A tryptophan on one of the helices of BstA, a bacillithiol transferase from the Bacteroidota/Chlorobiota group, was the landmark of the site addressed by this 71-residue minibinder. All structures here were modelled, and every verdict on binding came from a calculation on the predicted interface, not from an experiment.

Target sequence: MDNLEEKKYPIGKFQHPEKISDEEIVDHIKILKNFPKKLKHLVENLTDEQLDTPYRKGGWKIRQLIHHLADSHMNSFIRFKLALTEENPSIKTFDEKQWAELQDSFSMDIDSSLKILDGLHKRWVYELKCLTNKEFDHTFYHPEKKINISLKENLALYSWHCNHHLAHIKNLIKEKNWK

Starting binder: QTLAELLREYLSMLDNTSEWDQFQAYQRVRAASGGLFNVEEFDFSASADDDDEELDAEVEAIAAKLERLAQ

Structure prediction before any mutation:
């Protein structure tokens, strides 16, 4: 049913916490574990011209997307540690679009961000494998969305984030016939 | 809400909304598809910048593939 009041929310207001099963947690951790190697194999031999191609019309260049992955995942790892060591801490948000326009994101070679992701995900996965179900229920407060986000939900979000952006890059490479 | 309507919403949100909101829309498509939808297996190129015909075509292609897999 379409309701004029709900144009901002075309299917109605977002309402869930979805339950995330123990099996899904294991799968998400595996995705995070394998992500840096998958990304590196996908992009390490791209030329500067290829890296400076937007992954879609009006989107970021692949170069910017790779640096965004490092930036976003560093922020998420910090949020995990804050939620494990503090009671529902308010996290600092960041402006993804403005960060992507800084010189390192826009122009720098991707090697440093690939190395950041490699080291970051190794530490992240180690920590995740040590967490109990009770610890996965710890939350942080997102001040812009004005919601509490559990570590379980944040894990699922970043598992999707890995696959989401891998798909963007894979689709562009296929479309352009680069491999 | 139908699977096609949920797919349209998800695809129309890409790059236009926060990644949290995109993820929430993705989870709804997964639930409606019985867990069959995932970004790893489904190519899509539609974005909020594409016209409605391209979006509709992408939605139909994905929904048809999901229906075949669900048999």
């Amino acid at each position: 049913m379409d309701n004029l009041e709900e144009k901002k929310y075309p299917i109605g207001k977002f309402q869930h916490p979805e339950k995330i099963s123990d099996e899904e947690i294991v799968d998400h951790i595996k995705i995070l574990k394998n992500f840096p190697k998958k990304l590196k194999h996908l992009v390490e031999n791209l030329t500067d011209e290829q890296l400076d191609t937007p992954y879609r019309k009006g989107g970021w260049k692949i170069r910017q997307l790779i640096h965004h992955l490092a930036d976003s995942h560093m922020n998420s790892f910090i949020r995990f540690k804050l939620a494990l060591t503090e009671e529902n801490p308010s996290i600092k948000t960041f402006d993804e679009k403005q960060w992507a326009e800084l010189q390192d994101s826009f122009s720098m070679d991707i090697d440093s961000s690939l190395k950041i992701l490699d080291g970051l995900h190794k530490r992240w996965v180690y920590e995740l494998k040590c967490l109990t179900n009770k610890e996965f229920d710890h939350t942080f407060y997102h001040p812009e969305k004005k919601i509490n986000i559990s570590l379980k939900e944040n894990l699922a979000l970043y598992s999707w984030h890995c696959n989401h952006h891998l798909a963007h890059i894979k689709n562009l490479i296929k479309e352009k016939n680069w491999k | 809400q139908t699977l096609a309507e949920l797919l349209r919403e998800y695809l129309s949100m890409l790059d236009n909304t926060s990644e949290w909101d995109q993820f929430q829309a993705y989870q709804r498509v997964r639930a409606a598809s019985g867990g069959l939808f995932n970004v790893e297996e489904f190519d899509f190129s539609a974005s909020a910048d594409d016209d409605d015909e391209e979006l509709d075509a992408e939605v139909e292609a994905i929904a048809a593939k999901l229906e075949r897999l669900a048999q």

The tryptophan was target W160, contacted by binder Y10 from helix 1 and by E19, Q22, F23 and Y26 from helix 2. Each round was built on the incumbent, the best design so far, and compared with it.

## Round 1

F23Y + E40K sent computed binding sharply down. Binder F23 had rested on target A156, L157 and W160, while binder E40 had hydrogen-bonded to target N163. The variant could not be placed reliably. A hydroxyl in a nonpolar patch and a reversed charge were both plausible costs, and the starting design stayed.

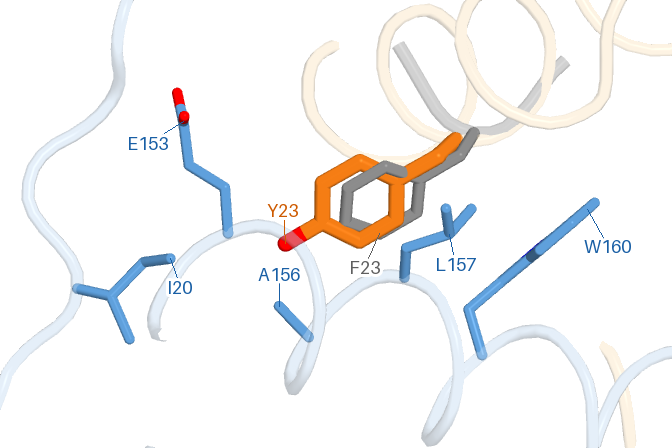
F23Y laid onto the earlier pose near target A156, L157 and W160, with the old side chain gray, the new one orange and target residues blue. Here and below, any dashes link polar atoms that lie close in one sampled model; some don't hold up in repeat predictions, and the text doesn't count them.

## Round 2

With Y26H + E40M, computed binding went down, and the pair was dropped. Histidine offered less surface than the binder tyrosine that had lain against target W160, and methionine could not readily replace the glutamate's hydrogen bond to target N163. With no dependable pose, these remained inferences.

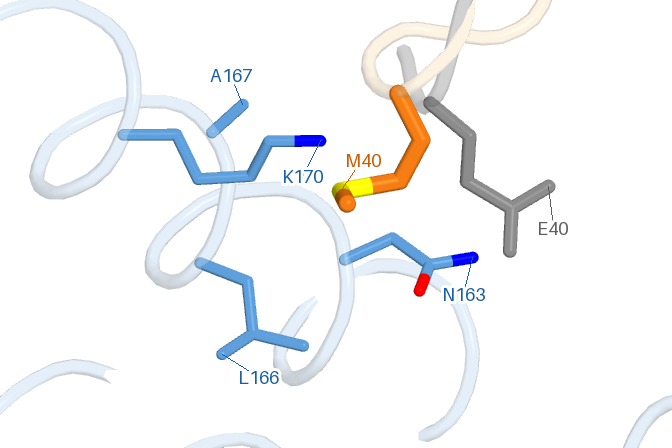
E40M beside target N163, L166, A167 and K170.

## Round 3

Q22M + Q24L raised computed binding and became the incumbent. Binder M22 kept the glutamine's contact with target W160 using a less polar side chain. Binder Q24 had only grazed target H16, whereas L24 lay along the target loop of F14, Q15, H16 and P17. Binder W20 and F23 also reached target P17. Broader nonpolar packing probably helped, though neither substitution was tested alone.

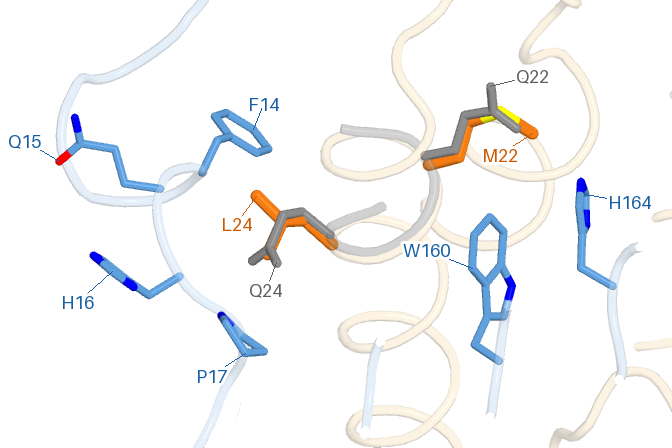
Q24L and Q22M with target F14, Q15, H16, P17 and W160.

## Round 4

Q27M + A31R + F44I brought computed binding far down and was discarded. Binder Q27 had touched target P17, A31 had brushed target E18, and the backbone of F44 had hydrogen-bonded to target N171. No trustworthy pose emerged, and the old contacts did not explain the drop.

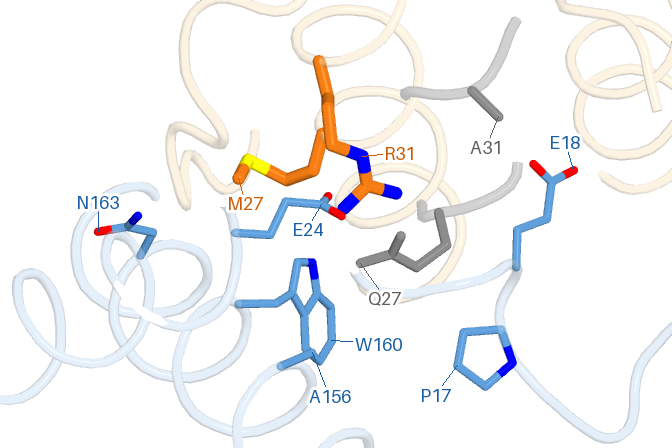
Q27M and A31R laid onto the earlier pose near target P17, E18 and E24.

## Round 5

Computed binding fell steeply with R28F + D43Y, so the incumbent held. Binder position 28 touched target F14 before and after. Binder D43 had formed a salt bridge with target K174, which the neutral tyrosine traded for packing on target A167, and binder L24 lost target H16. The missing charge pair was a likely contributor.

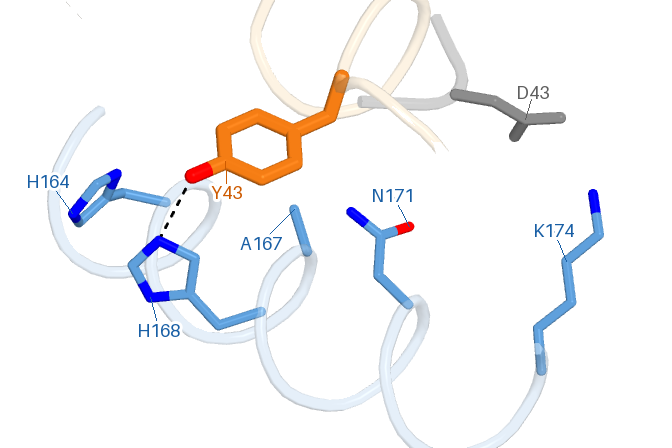
D43Y among target A167, N171 and K174.

## Round 6

L6A + A31R + D50A left computed binding about level and was not kept. Binder positions 6 and 50 had no lasting target contact in either form. The long arginine at binder position 31 reached target E18 and formed a salt bridge, but binder Q27 came off target P17, perhaps offsetting it.

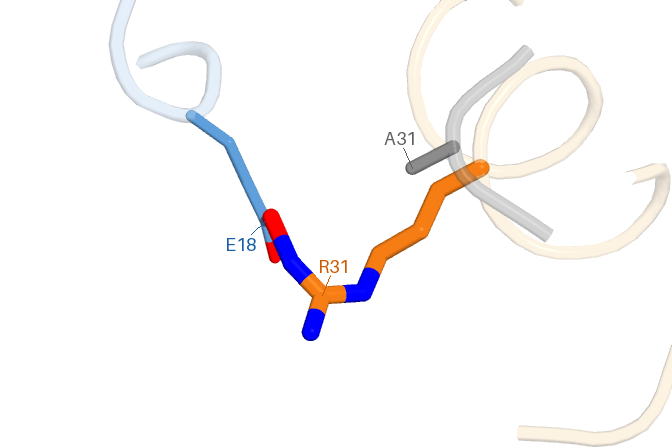
A31R next to target E18.

## Round 7

Y10I + L24H drove computed binding a long way down and was rejected. Isoleucine had no hydroxyl to maintain binder Y10's hydrogen bond to target W160, and histidine put a polar ring where binder L24 had covered target F14 through P17. Either might have mattered, as the model gave no reliable placement.

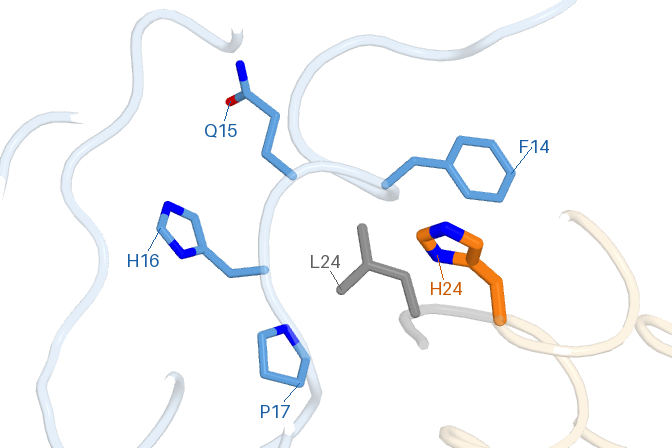
L24H laid onto the earlier pose beside target F14, Q15, H16 and P17.

## Round 8

Computed binding went up with Q27M + R30E + A31R, the new incumbent. Binder M27 stayed on target P17, a suitable partner for a nonpolar chain. Binder R30 had paired with target E24, and E30 instead put like charges together. Binder R31, however, bridged to target E18 and E24 and hydrogen-bonded to the backbone of target K19, seemingly taking over the pairing. Binder D15 lost its hydrogen bond to target Y55, and binder E19 its packing on target W160.

Q27M and A31R had both been in round 4, so their effect evidently depended on the accompanying substitutions.

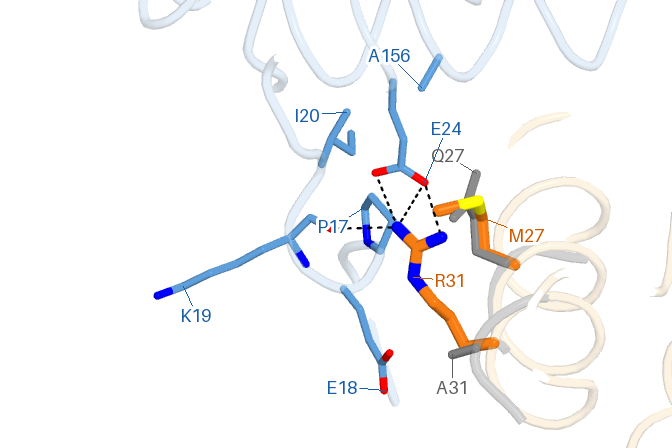
A31R and Q27M with target P17, E18, K19 and E24.

## Round 9

M13A + N16D + E40K took computed binding far down and was set aside. Binder M13 and N16 had only skimmed target I11 and K97, respectively. Binder E40, by now salt-bridged to target K38 as well as touching N163, was the stronger suspect, since lysine there would face another positive charge. The pose was too uncertain to confirm this.

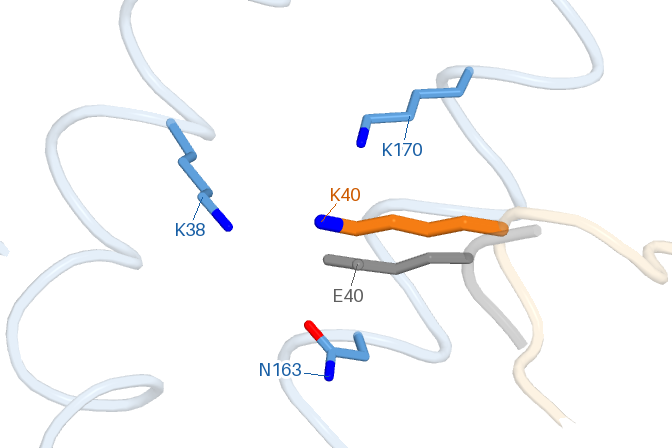
E40K laid onto the earlier pose near target K38, N163 and K170.

## Round 10

A large fall in computed binding followed W20S + M22L + E40H, leaving the incumbent unchanged. Binder W20 had spread across target P17, K145, I147, I149, E153 and L157 and hydrogen-bonded to the backbone of target Q15. Serine was far too small to fill that space. The variant, which had no credible pose, also altered binder M22 against target W160 and removed the acid facing target K38.

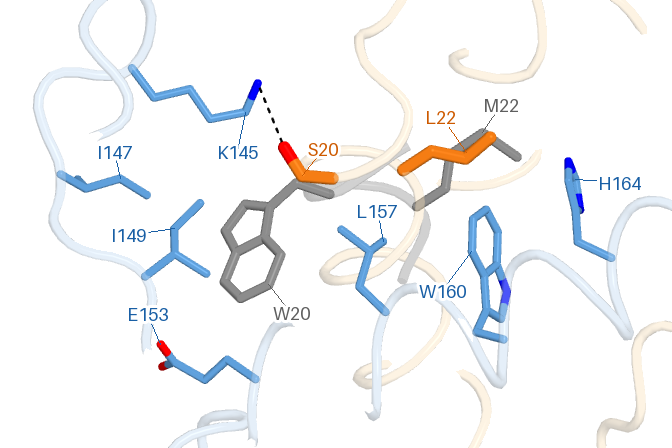
W20S and M22L with target I147, I149, L157 and W160.

## Round 11

F23Y + L24E + M27Q pushed computed binding steeply down and was not retained. Binder Y23 still met target A156, L157 and W160, but no longer P17. Binder E24 left the target's Q15 to P17 stretch and merely grazed K145, while binder Q27 made no steady contact. The pose shifted, and binder W20 also lost target Q15 and P17. New contacts from binder Y10 to target H164 and binder D15 to target Y55 did not compensate. Making this face more polar apparently released the target loop.

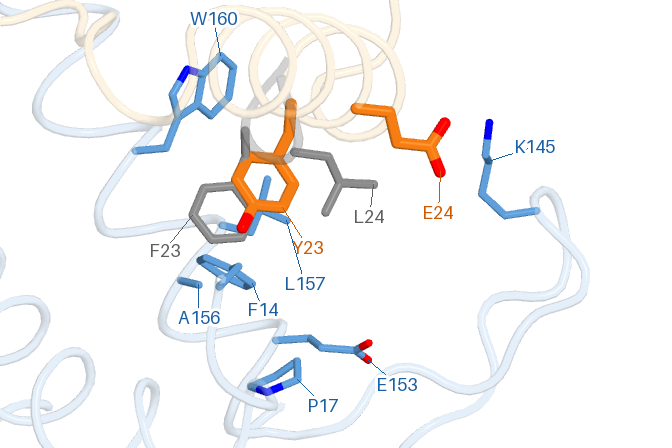
F23Y and L24E with target P17, K145, A156, L157 and W160.

## Round 12

Under L24Q + R28W + E40R, computed binding dropped heavily and the incumbent stood. Binder position 24 reverted to the glutamine that had scarcely reached the target loop, a bulky tryptophan replaced binder R28 against target F14, and a positive charge replaced the partner of target K38. No convincing pose was available to separate these effects.

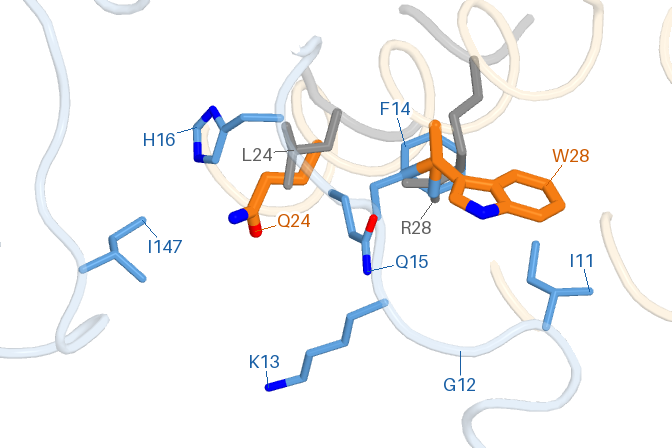
L24Q and R28W near target F14, Q15 and H16.

## Round 13

E19D + L24P lowered computed binding greatly and was abandoned. Binder E19 had hydrogen-bonded to target H68, H161 and H165. The shorter aspartate held only H161 of these, touched target W160 and remained near the like charge of target E96. Binder P24, a poor helix former, met target F14 instead of Q15, H16 and P17, and binder W20 lost target Q15, P17 and I147 while gaining H142. Both reduced reach and a disturbed helix 2 were plausible causes.

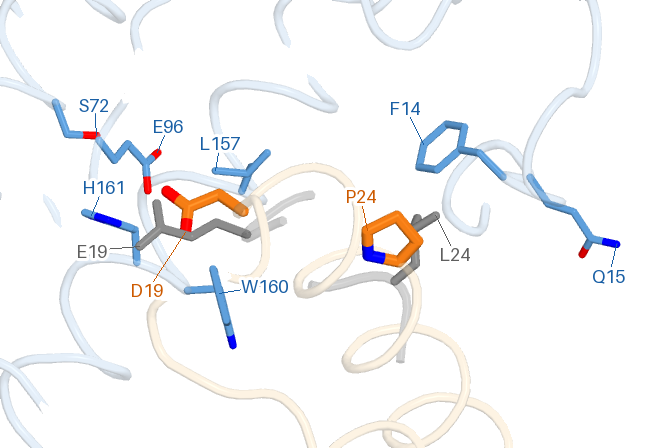
E19D and L24P with target F14, E96, W160 and H161.

## Round 14

Computed binding hardly moved with L24M + D49K, and the incumbent remained. Binder M24 covered target Q15, H16 and P17 as leucine had, suggesting that either nonpolar chain suited the loop. Binder K49 gave up the aspartate's salt bridge with target K57, and binder R31 lost its bridge to target E18, with little net effect.

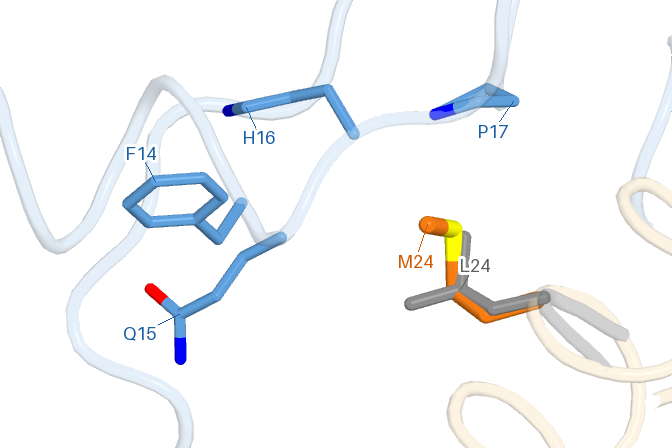
L24M along target F14, Q15, H16 and P17.

## Round 15

N16E + V39L + F44I moved computed binding up and was carried forward. Binder E16 packed against target K97, which asparagine had hardly reached, and the longer L39 extended from target N163 to H164. Binder I44 made a backbone hydrogen bond to target N171, which F44 had by then only brushed. Binder D15 regained target Y55 and binder E19 regained target W160, although the salt bridges from binder D21 to target K145 and binder R31 to target E18 were lost. Better reach from the binder's loops may have explained the gain, but no single substitution could be credited.

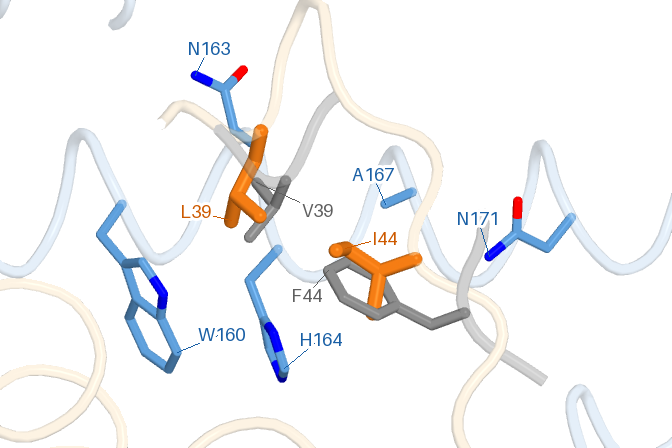
V39L and F44I with target N163, H164 and N171.

## What the predictions favored

The best design combined rounds 3, 8 and 15. Its interface was modelled with confidence, and its computed binding was far above that of the start.

Final binder: QTLAELLREYLSMLDETSEWDMFLAYMRVERASGGLFNLEEFDISASADDDDEELDAEVEAIAAKLERLAQ

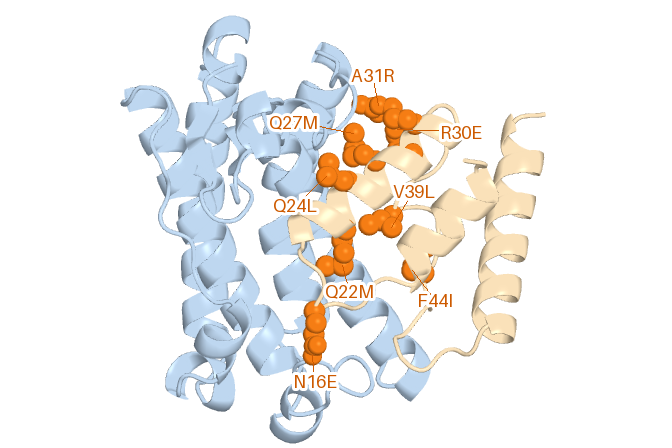
The final complex, with the target pale blue, the binder pale orange and side chains that differ from the start as orange spheres.

The predictions favored a largely nonpolar face on binder helix 2. That meant tryptophan at 20 against target I147, I149 and L157, with F23, M22 and Y26 around target W160. The target loop around P17 suited leucine or methionine at binder position 24, with methionine at 27.

Polar contacts framed this core. The favored designs kept binder Y10 hydrogen-bonded to target W160, a full-length glutamate at 19 for the target histidines, and R31 near target E18 and E24. In the binder's loops, acids at 15, 40 and 43 paired with target R56, K38 and K174, and L39 lay on target N163 and H164.

Since substitutions always came in groups, the warnings were tentative. The predictions argued against tyrosine at binder position 23, polar residues or proline at 24, shrinking W20 or E19, and giving up the acid at 43 or at 40, where every replacement accompanied a fall in computed binding.